Changing a minibinder against a peptidyl-prolyl isomerase

The target was a peptidyl-prolyl cis-trans isomerase from Actinomycetes.

Target sequence: MENMNVSGEFGRKPTLEFTDSTPSDELLVEVLHEGDGQVVEPGDTIHCHYLGQVWDGNVFDNSYDRGAPLSFQIGVGMVIPGWDEGLVGKRVGDRVLLSIPAELGYGERGVPQAGIPGGATLVFVTDILGVN

Starting minibinder sequence: MIIDKEPFIFEVDLDKNKDGSPVVYLLIKDKETGKYLFVYDINLKKYLGNADLSEEENKKKAEKIIYEVIEQYVYYQKKEKKKKKKKKKQ

Here is the predicted structure of the unmutated complex.
């Protein structure tokens, strides 16, 4: 992704470096590591490690330090639209980089108590570990 | 609305999308540390259309969906805890 770099291997906590403080205003999706597993379909329960970071800002969440993946239903409006749009169609074993503008994230409201300001563009690295 | 299911606290915030459809922010907090663990963004348009959640009957329908999400989260977190215990014994 042009204005940032991701370090680290699939399954391990990544580090994000930003070269520009101005993010895209569009959803950007890049597969950093290509898996060969089952394709994620809407309605599937997927199991992911992830790190979430405000563009050129704070890491507000990560599952790697907790040692427990997040398990959730994808493509049904349970998570922010940027995740639904970005992860459906990916494969188990993919590391997916997502740049999510606020309108596909937590909007002008944000979730300030969780470290997500209003209007923020969010960057996620998501390792798709499994599908049920 | 606040739901206590040890070891988690679930904070429910009911809101509306720009088109008037209901959305729920479900914030998950570690009860011991107070740290937020994850935030669900549950778009209810598919299930409830543009129902007004100030109406008690609609609020009850939304709550049913919220409790299902909470139970799924807790189930998988317990499953992961069990896996860690098995690894330690081996």
């Amino acid at each position: 992704m042009e204005n940032m770099n991701v370090s680290g291997e699939f399954g391990r906590k990544p580090t994000l470096e930003f070269t520009d403080s101005t993010p895209s205003d569009e959803l950007l999706v890049e597969v950093l590591h290509e898996g060969d597993g089952q394709v994620v379909e809407p309605g599937d329960t997927i199991h992911c490690h992830y790190l979430g970071q405000v563009w050129d800002g704070n890491v507000f969440d990560n599952s790697y330090d907790r040692g427990a993946p997040l398990s959730f239903q994808i493509g049904v409006g349970m998570v922010i639209p940027g995740w639904d749009e970005g992860l459906v169609g990916k494969r188990v074993g993919d590391r997916v980089l997502l740049s999510i503008p606020a309108e596909l994230g937590y909007g002008e409201r944000g979730v300030p108590q969780a470290g997500i300001p209003g209007g923020a563009t969010l960057v996620f690295v998501t390792d798709i570990l499994g599908v049920n | 609305m606040i739901i206590d299911k040890e070891p988690f606290i679930f904070e429910v915030d009911l809101d509306k999308n720009k088109d008037g459809s209901p959305v729920v922010y479900l914030l998950i907090k570690d009860k011991e540390t107070g740290k937020y663990l994850f935030v669900y963004d549950i778009n209810l348009k598919k299930y409830l259309g543009n129902a007004d959640l100030s109406e008690e009957e609609n609020k009850k329908k939304a709550e049913k969906i919220i409790y299902e999400v909470i139970e799924q989260y807790v189930y998988y977190q317990k499953k992961e805890k069990k896996k860690k215990k098995k690894k330690k014994k081996q």

Every structure and binding outcome described here was computed, and none was measured.

The first trial made the change Y40F, and the variant's affinity was estimated to be higher than that of the starting design. On the binder's fourth strand, Tyr40 had rested against the target's Met78. Phe40 kept that contact and also reached the target's Phe72 and Val79. These side chains are all nonpolar, so the ring probably settled among them more easily without its hydroxyl. Y40F was carried forward.

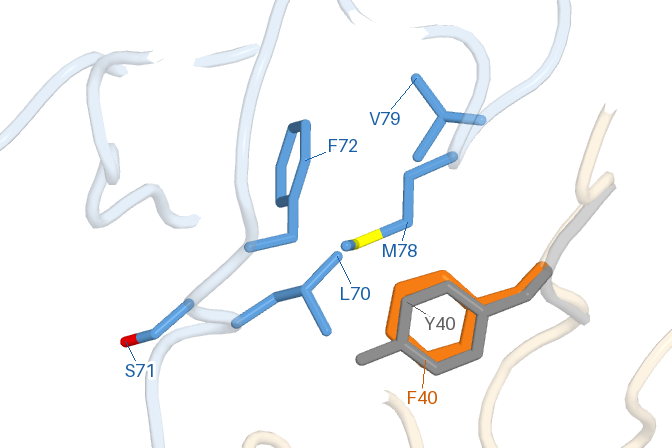
Y40F, with the old side chain in gray, the new one in orange, and target residues including Phe72, Met78 and Val79 in blue. In every panel, a dashed line is a polar contact in that particular model; the text follows the consensus of the predictions, so the two can differ.

With Q72M applied next, predicted binding was enhanced again. Gln72, on the binder's first helix, had only grazed the target's Thr45, Phe72, Gln73 and Met78. Methionine lay against the target's Phe72 and Met78, joining binder Phe40 on the same patch. A flexible, nonpolar chain plausibly suited that surface better than an amide. The best design so far now carried Y40F and Q72M.

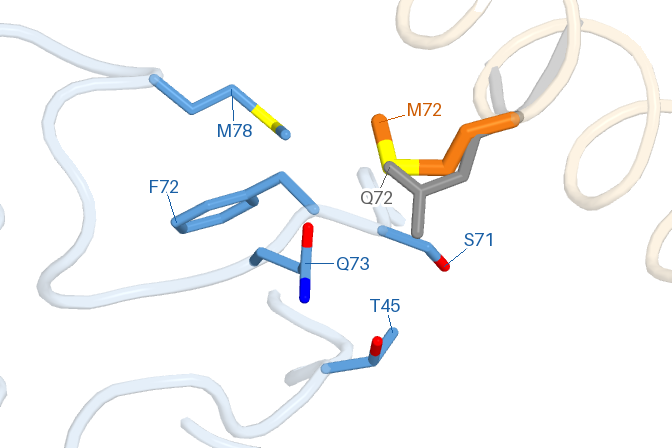
Q72M beside the target's Thr45, Phe72, Gln73 and Met78.

The next trial introduced F40N, and predicted affinity worsened greatly. Phe40 had sat against the target's Phe72, Met78 and Val79, but the asparagine variant could not be placed reliably on the target, so its contacts were unknown. A small polar residue was presumably a poor substitute for a ring on this hydrophobic patch. Phe40 stayed.

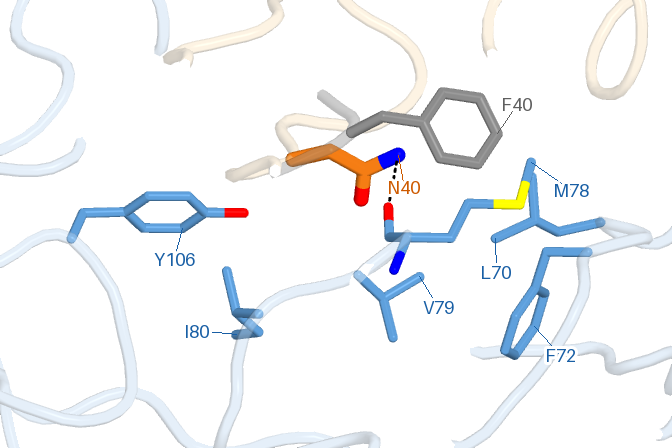
F40N with the target's Phe72, Met78, Val79 and neighbors.

Y76S appeared detrimental to modelled binding. From the binder's helix, Tyr76 had covered the target's Thr45, His47 and Ser71, whereas serine only brushed Ser71. Binder Val69 also lost its contact with the target's Met78. Serine was probably too short to span the gap that the ring had filled, and the change was dropped.

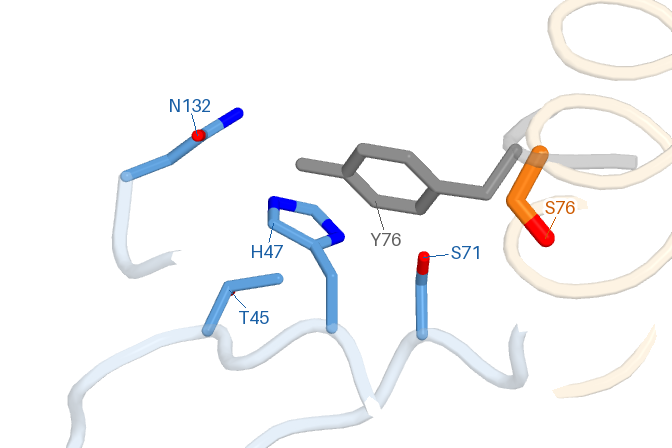
Y76S near the target's Thr45, His47, Ser71 and Asn132.

The E63K variant's affinity was estimated to be close to that of the best design so far. Neither glutamate nor lysine at this helix position made lasting contact with the target, which may be why reversing the charge mattered so little. A new contact between binder Tyr47 and target Val76 brought no evident benefit, and Glu63 remained.

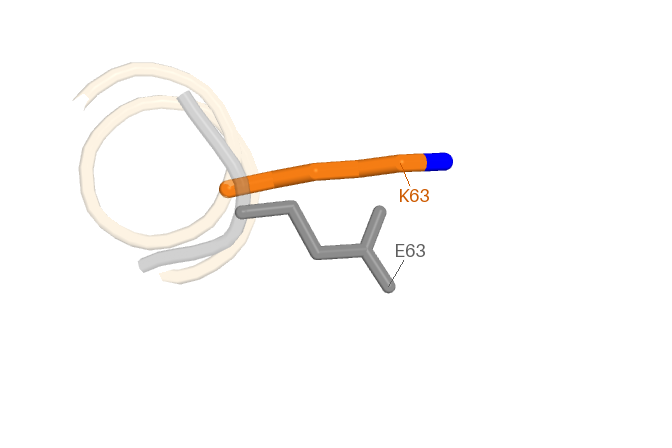
E63K, with no target residue near enough to be drawn.

With V69Y applied, binding was predicted to be reduced. Val69, on the binder's helix, had touched the target's Met78. Tyrosine kept this contact, reached the target's Phe72 and hydrogen bonded to the backbone of its Ser71. Other contacts formed too, but binder Tyr25, Leu27 and Phe38 parted from target Tyr106, Val111 and Val79, respectively. The larger ring may have won local contacts by shifting the rest of the binder. It was not kept.

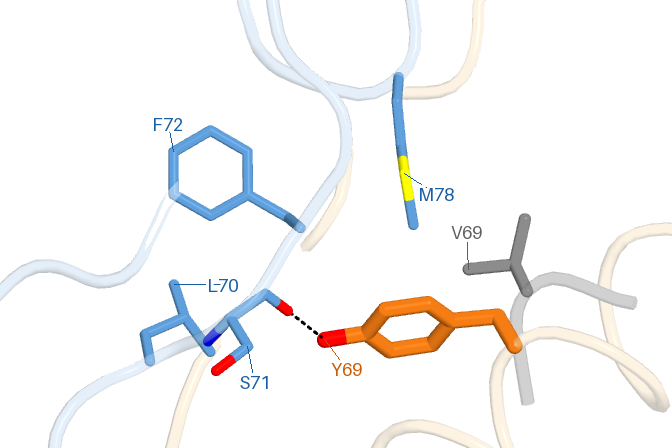
V69Y beside the target's Leu70, Ser71, Phe72 and Met78.

Then came V39Y, and computed affinity fell sharply. Val39, on the binder's fourth strand, had nestled against the target's Tyr106 and Val111, with a backbone hydrogen bond to Tyr106. Tyrosine still touched both and gained a hydrogen bond to target Arg109, but the backbone bond disappeared. So did binder Asp15's salt bridge to Arg109 and the contacts of binder Tyr25 with Tyr106 and binder Leu27 with Val111. The site seemed too tight for a ring, and valine stayed.

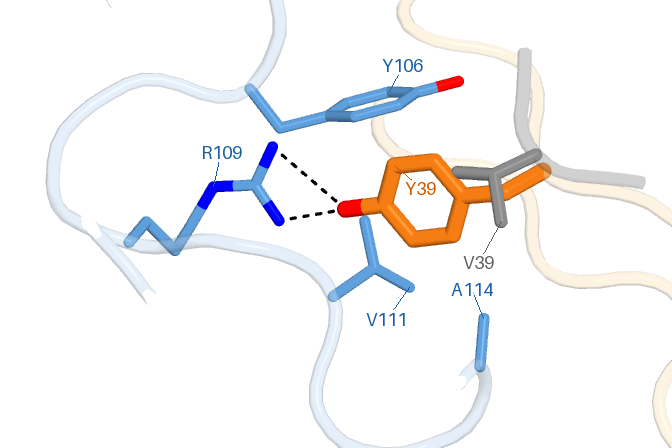
V39Y among the target's Tyr106, Arg109, Val111 and Ala114.

D13E appeared inconsequential for predicted binding. On the binder's second strand, Asp13 had formed a salt bridge with the target's Arg109. Glutamate, which carries the same charge on a longer chain, instead hydrogen bonded to the target's Gln113. One polar interaction may have offset the other, and the change was not adopted.

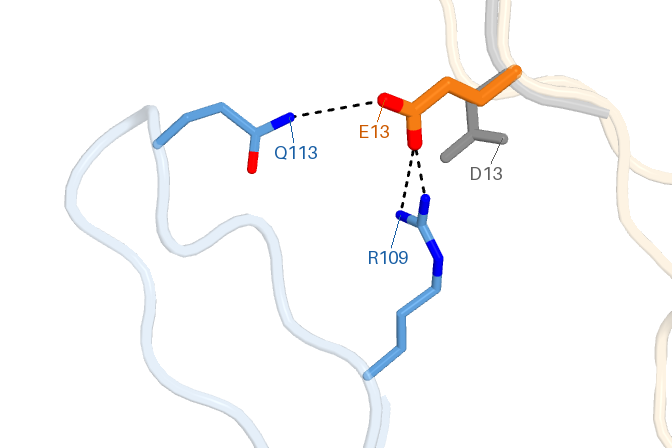
D13E near the target's Arg109 and Gln113.

The F40Y variant, which restored the starting residue, had a lower estimated affinity than the best design so far. Tyrosine touched the target's Met78 and Val79 but lacked phenylalanine's contact with target Phe72, and binder Asp41 no longer leaned on Val79. This agreed with the first trial and supported the inference that a hydroxyl was unwelcome here. Phe40 was retained.

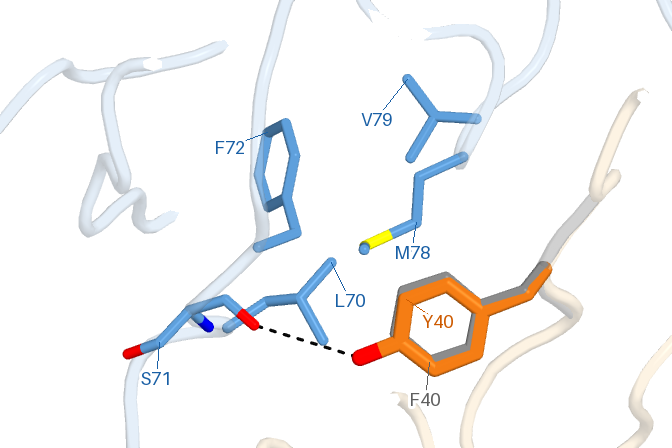
F40Y beside the target's Phe72, Met78 and Val79.

With L37D applied, binding was expected to be maintained. Leu37, on the binder's fourth strand, had lain against the target's Arg66 and made backbone hydrogen bonds to its Tyr50 and Arg66. Aspartate stayed against Arg66 and formed a salt bridge with it, but those backbone bonds were absent. The charge pairing perhaps only made up for what was lost, and Leu37 remained.

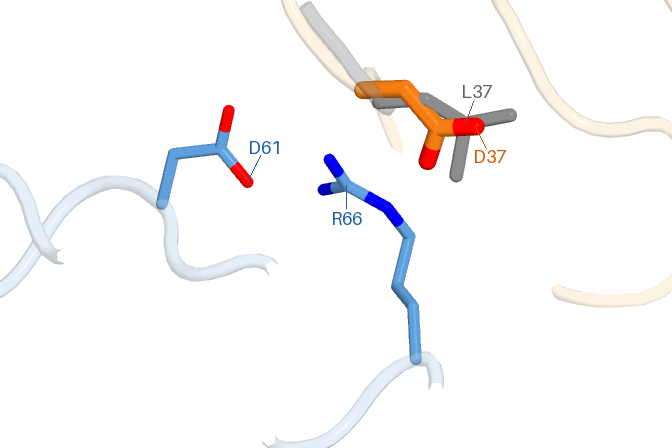
L37D near the target's Asp61 and Arg66.

The following trial made L27R, and predicted affinity worsened by a large margin. Leu27, on the binder's third strand, had contacted the target's Val111 and Gln113. Arginine still touched Val111 but brought a positive charge close to the target's Arg109. Binder Asp13 lost its salt bridge to that residue, and several packing contacts were rearranged. Repulsion between like charges was a likely cause, and the change was discarded.

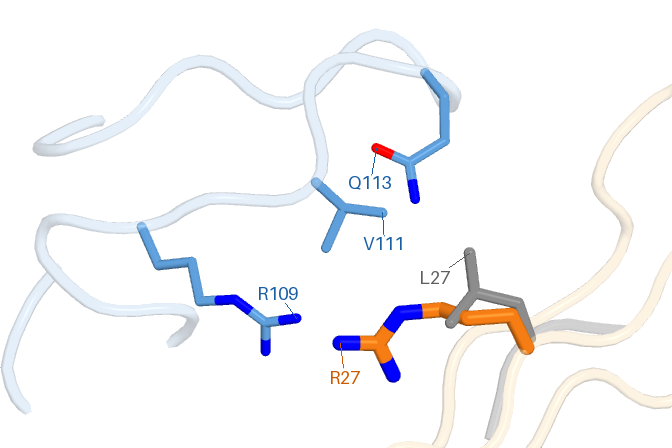
L27R beside the target's Arg109, Val111 and Gln113.

D41L appeared beneficial to modelled binding. Asp41, on the binder's fourth strand, had paired backbone to backbone with the target's Met78 and Val79 while resting on its Val79 and Ile80. Leucine preserved the pairing and the Ile80 contact. Elsewhere, binder Tyr25 gained a contact with target Val111, and binder Asn43 lost its packing against target Gly77. These contacts did not clearly explain the gain, though leucine may have avoided the cost of stripping water from a charge beside Ile80. D41L joined Y40F and Q72M in the best design so far.

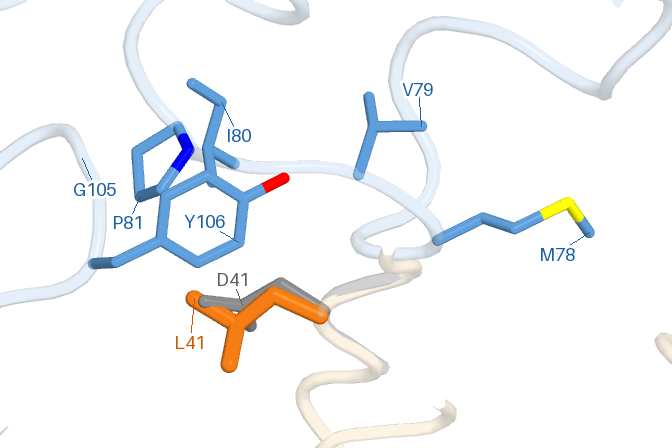
D41L with the target's Met78, Val79, Ile80 and Tyr106.

The K84L variant's affinity was estimated to be similar to that of this updated design. Lys84, on the binder's helix, had hydrogen bonded to the backbone of the target's Arg66 and Gly67 and lain against Gly67. Leucine merely skimmed Gly67. The lysine's bonds therefore seemed to contribute little, as is common where water competes for polar groups. The change was not kept.

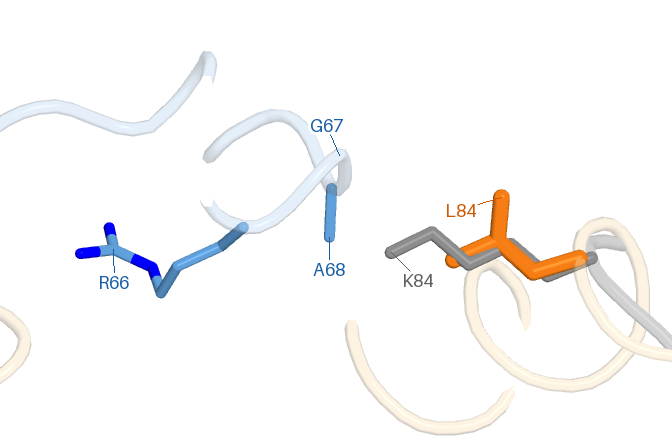
K84L near the target's Arg66, Gly67 and Ala68.

With D13E applied again, now alongside Leu41, predicted binding was maintained. This time glutamate kept aspartate's salt bridge to the target's Arg109 and added a hydrogen bond to its Gln113. The extra bond brought no clear advantage, suggesting that either acidic residue could serve. Asp13 stayed.

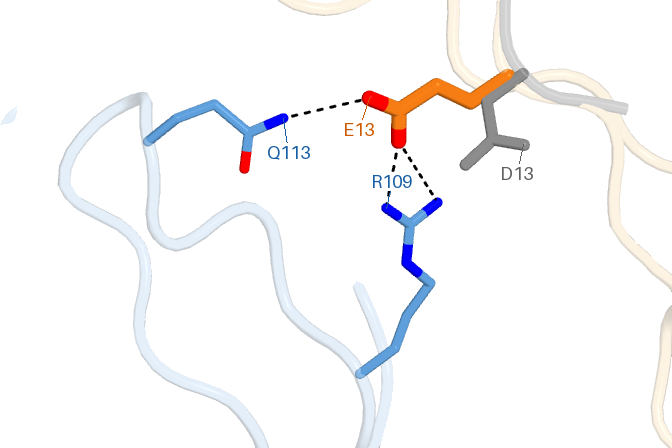
D13E with the target's Arg109 and Gln113.

Next came K46Y, and computed affinity held steady. Lys46, in a binder loop, had made only glancing contact with the target's Gly75 and Val76, whereas tyrosine lay against its Val76 and Gly77. Binder Leu41 also reached target Tyr106. The contacts did not reveal why this added packing failed to help, and Lys46 remained.

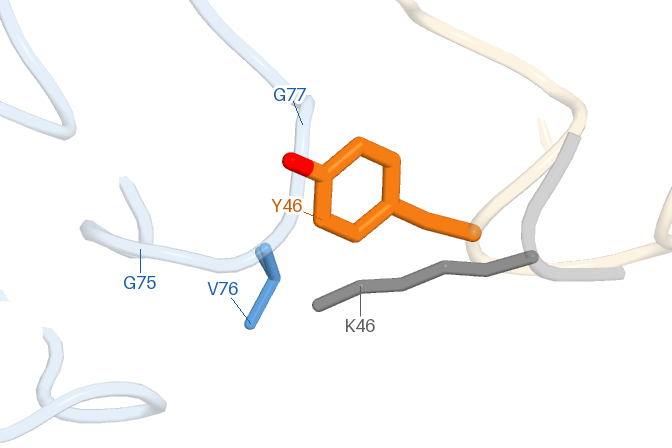
K46Y beside the target's Gly75, Val76 and Gly77.

F40N, repeated on the design containing Leu41, appeared detrimental to predicted binding. Asparagine hydrogen bonded to the backbone of the target's Met78 but gave up the ring's packing against target Phe72, Met78 and Val79. Binder Leu41 lost its backbone bond to Met78, and binder Phe38 left target Trp83. New contacts elsewhere apparently could not replace the hydrophobic anchor, and Phe40 again stayed.

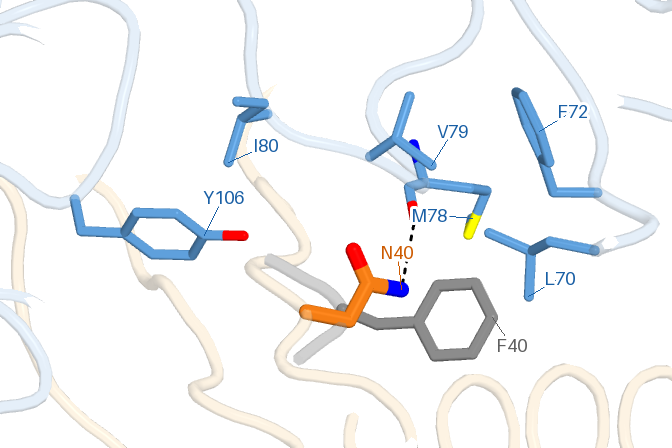
F40N among the target's Phe72, Met78, Val79 and Ile80.

The Y25F variant's affinity was estimated to be close to that of the best design so far. On the binder's third strand, either ring contacted the target's Tyr106, Arg109 and Val111, although binder Lys84 lost its hydrogen bond to target Gly67 in the variant. Unlike at position 40, the hydroxyl seemed neither to help nor to hinder. The change was not adopted.

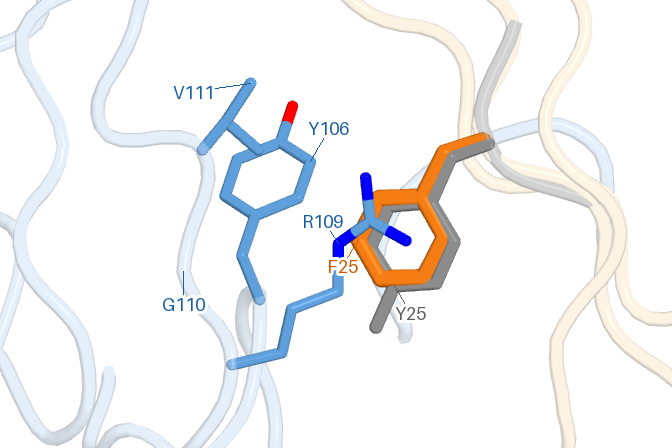
Y25F beside the target's Tyr106, Arg109, Gly110 and Val111.

The best design overall combined Y40F, Q72M and D41L. It was predicted to bind far better than the starting design, and its interface was modelled with confidence.

Final minibinder sequence: MIIDKEPFIFEVDLDKNKDGSPVVYLLIKDKETGKYLFVFLINLKKYLGNADLSEEENKKKAEKIIYEVIEMYVYYQKKEKKKKKKKKKQ

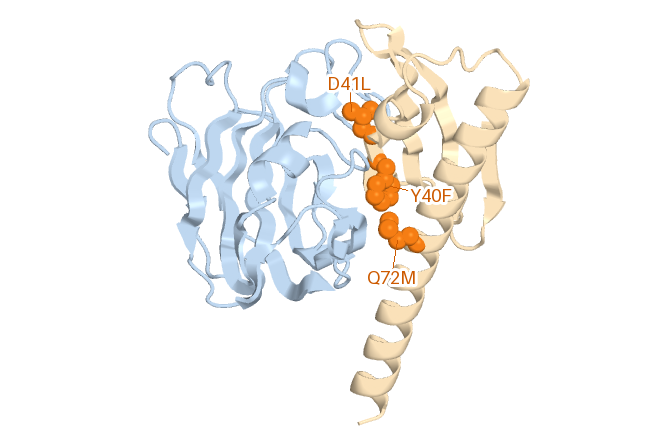
The whole final complex, with the target in pale blue, the binder in pale orange, and the side chains changed by Y40F, D41L and Q72M as orange spheres.

Taken together, the predictions favored a binder whose fourth strand paired with the backbone of the target's Gly77 to Val79 loop, through binder positions 41 and 43, with nonpolar side chains around that pairing. Phenylalanine at 40 and methionine at 72 suited the target's Phe72 and Met78, and leucine at 41 suited its Ile80. Binder Phe38, which was never varied, lay against target Tyr50, Leu70 and Trp83. At binder position 76, a large aromatic residue was preferred to a short polar one.

Around the target's Tyr106, Arg109 and Val111, the favored binder had a compact valine at 39, leucine at 27, an aromatic ring at 25, and acidic residues at 13 and the untested 15 to meet Arg109. Binder positions 37, 46, 63 and 84 tolerated the changes tried without gaining from them. The predictions argued against polar groups at 40, a positive charge at 27, and bulky rings in place of the valines at 39 and 69, even where the new side chain offered a hydrogen bond of its own.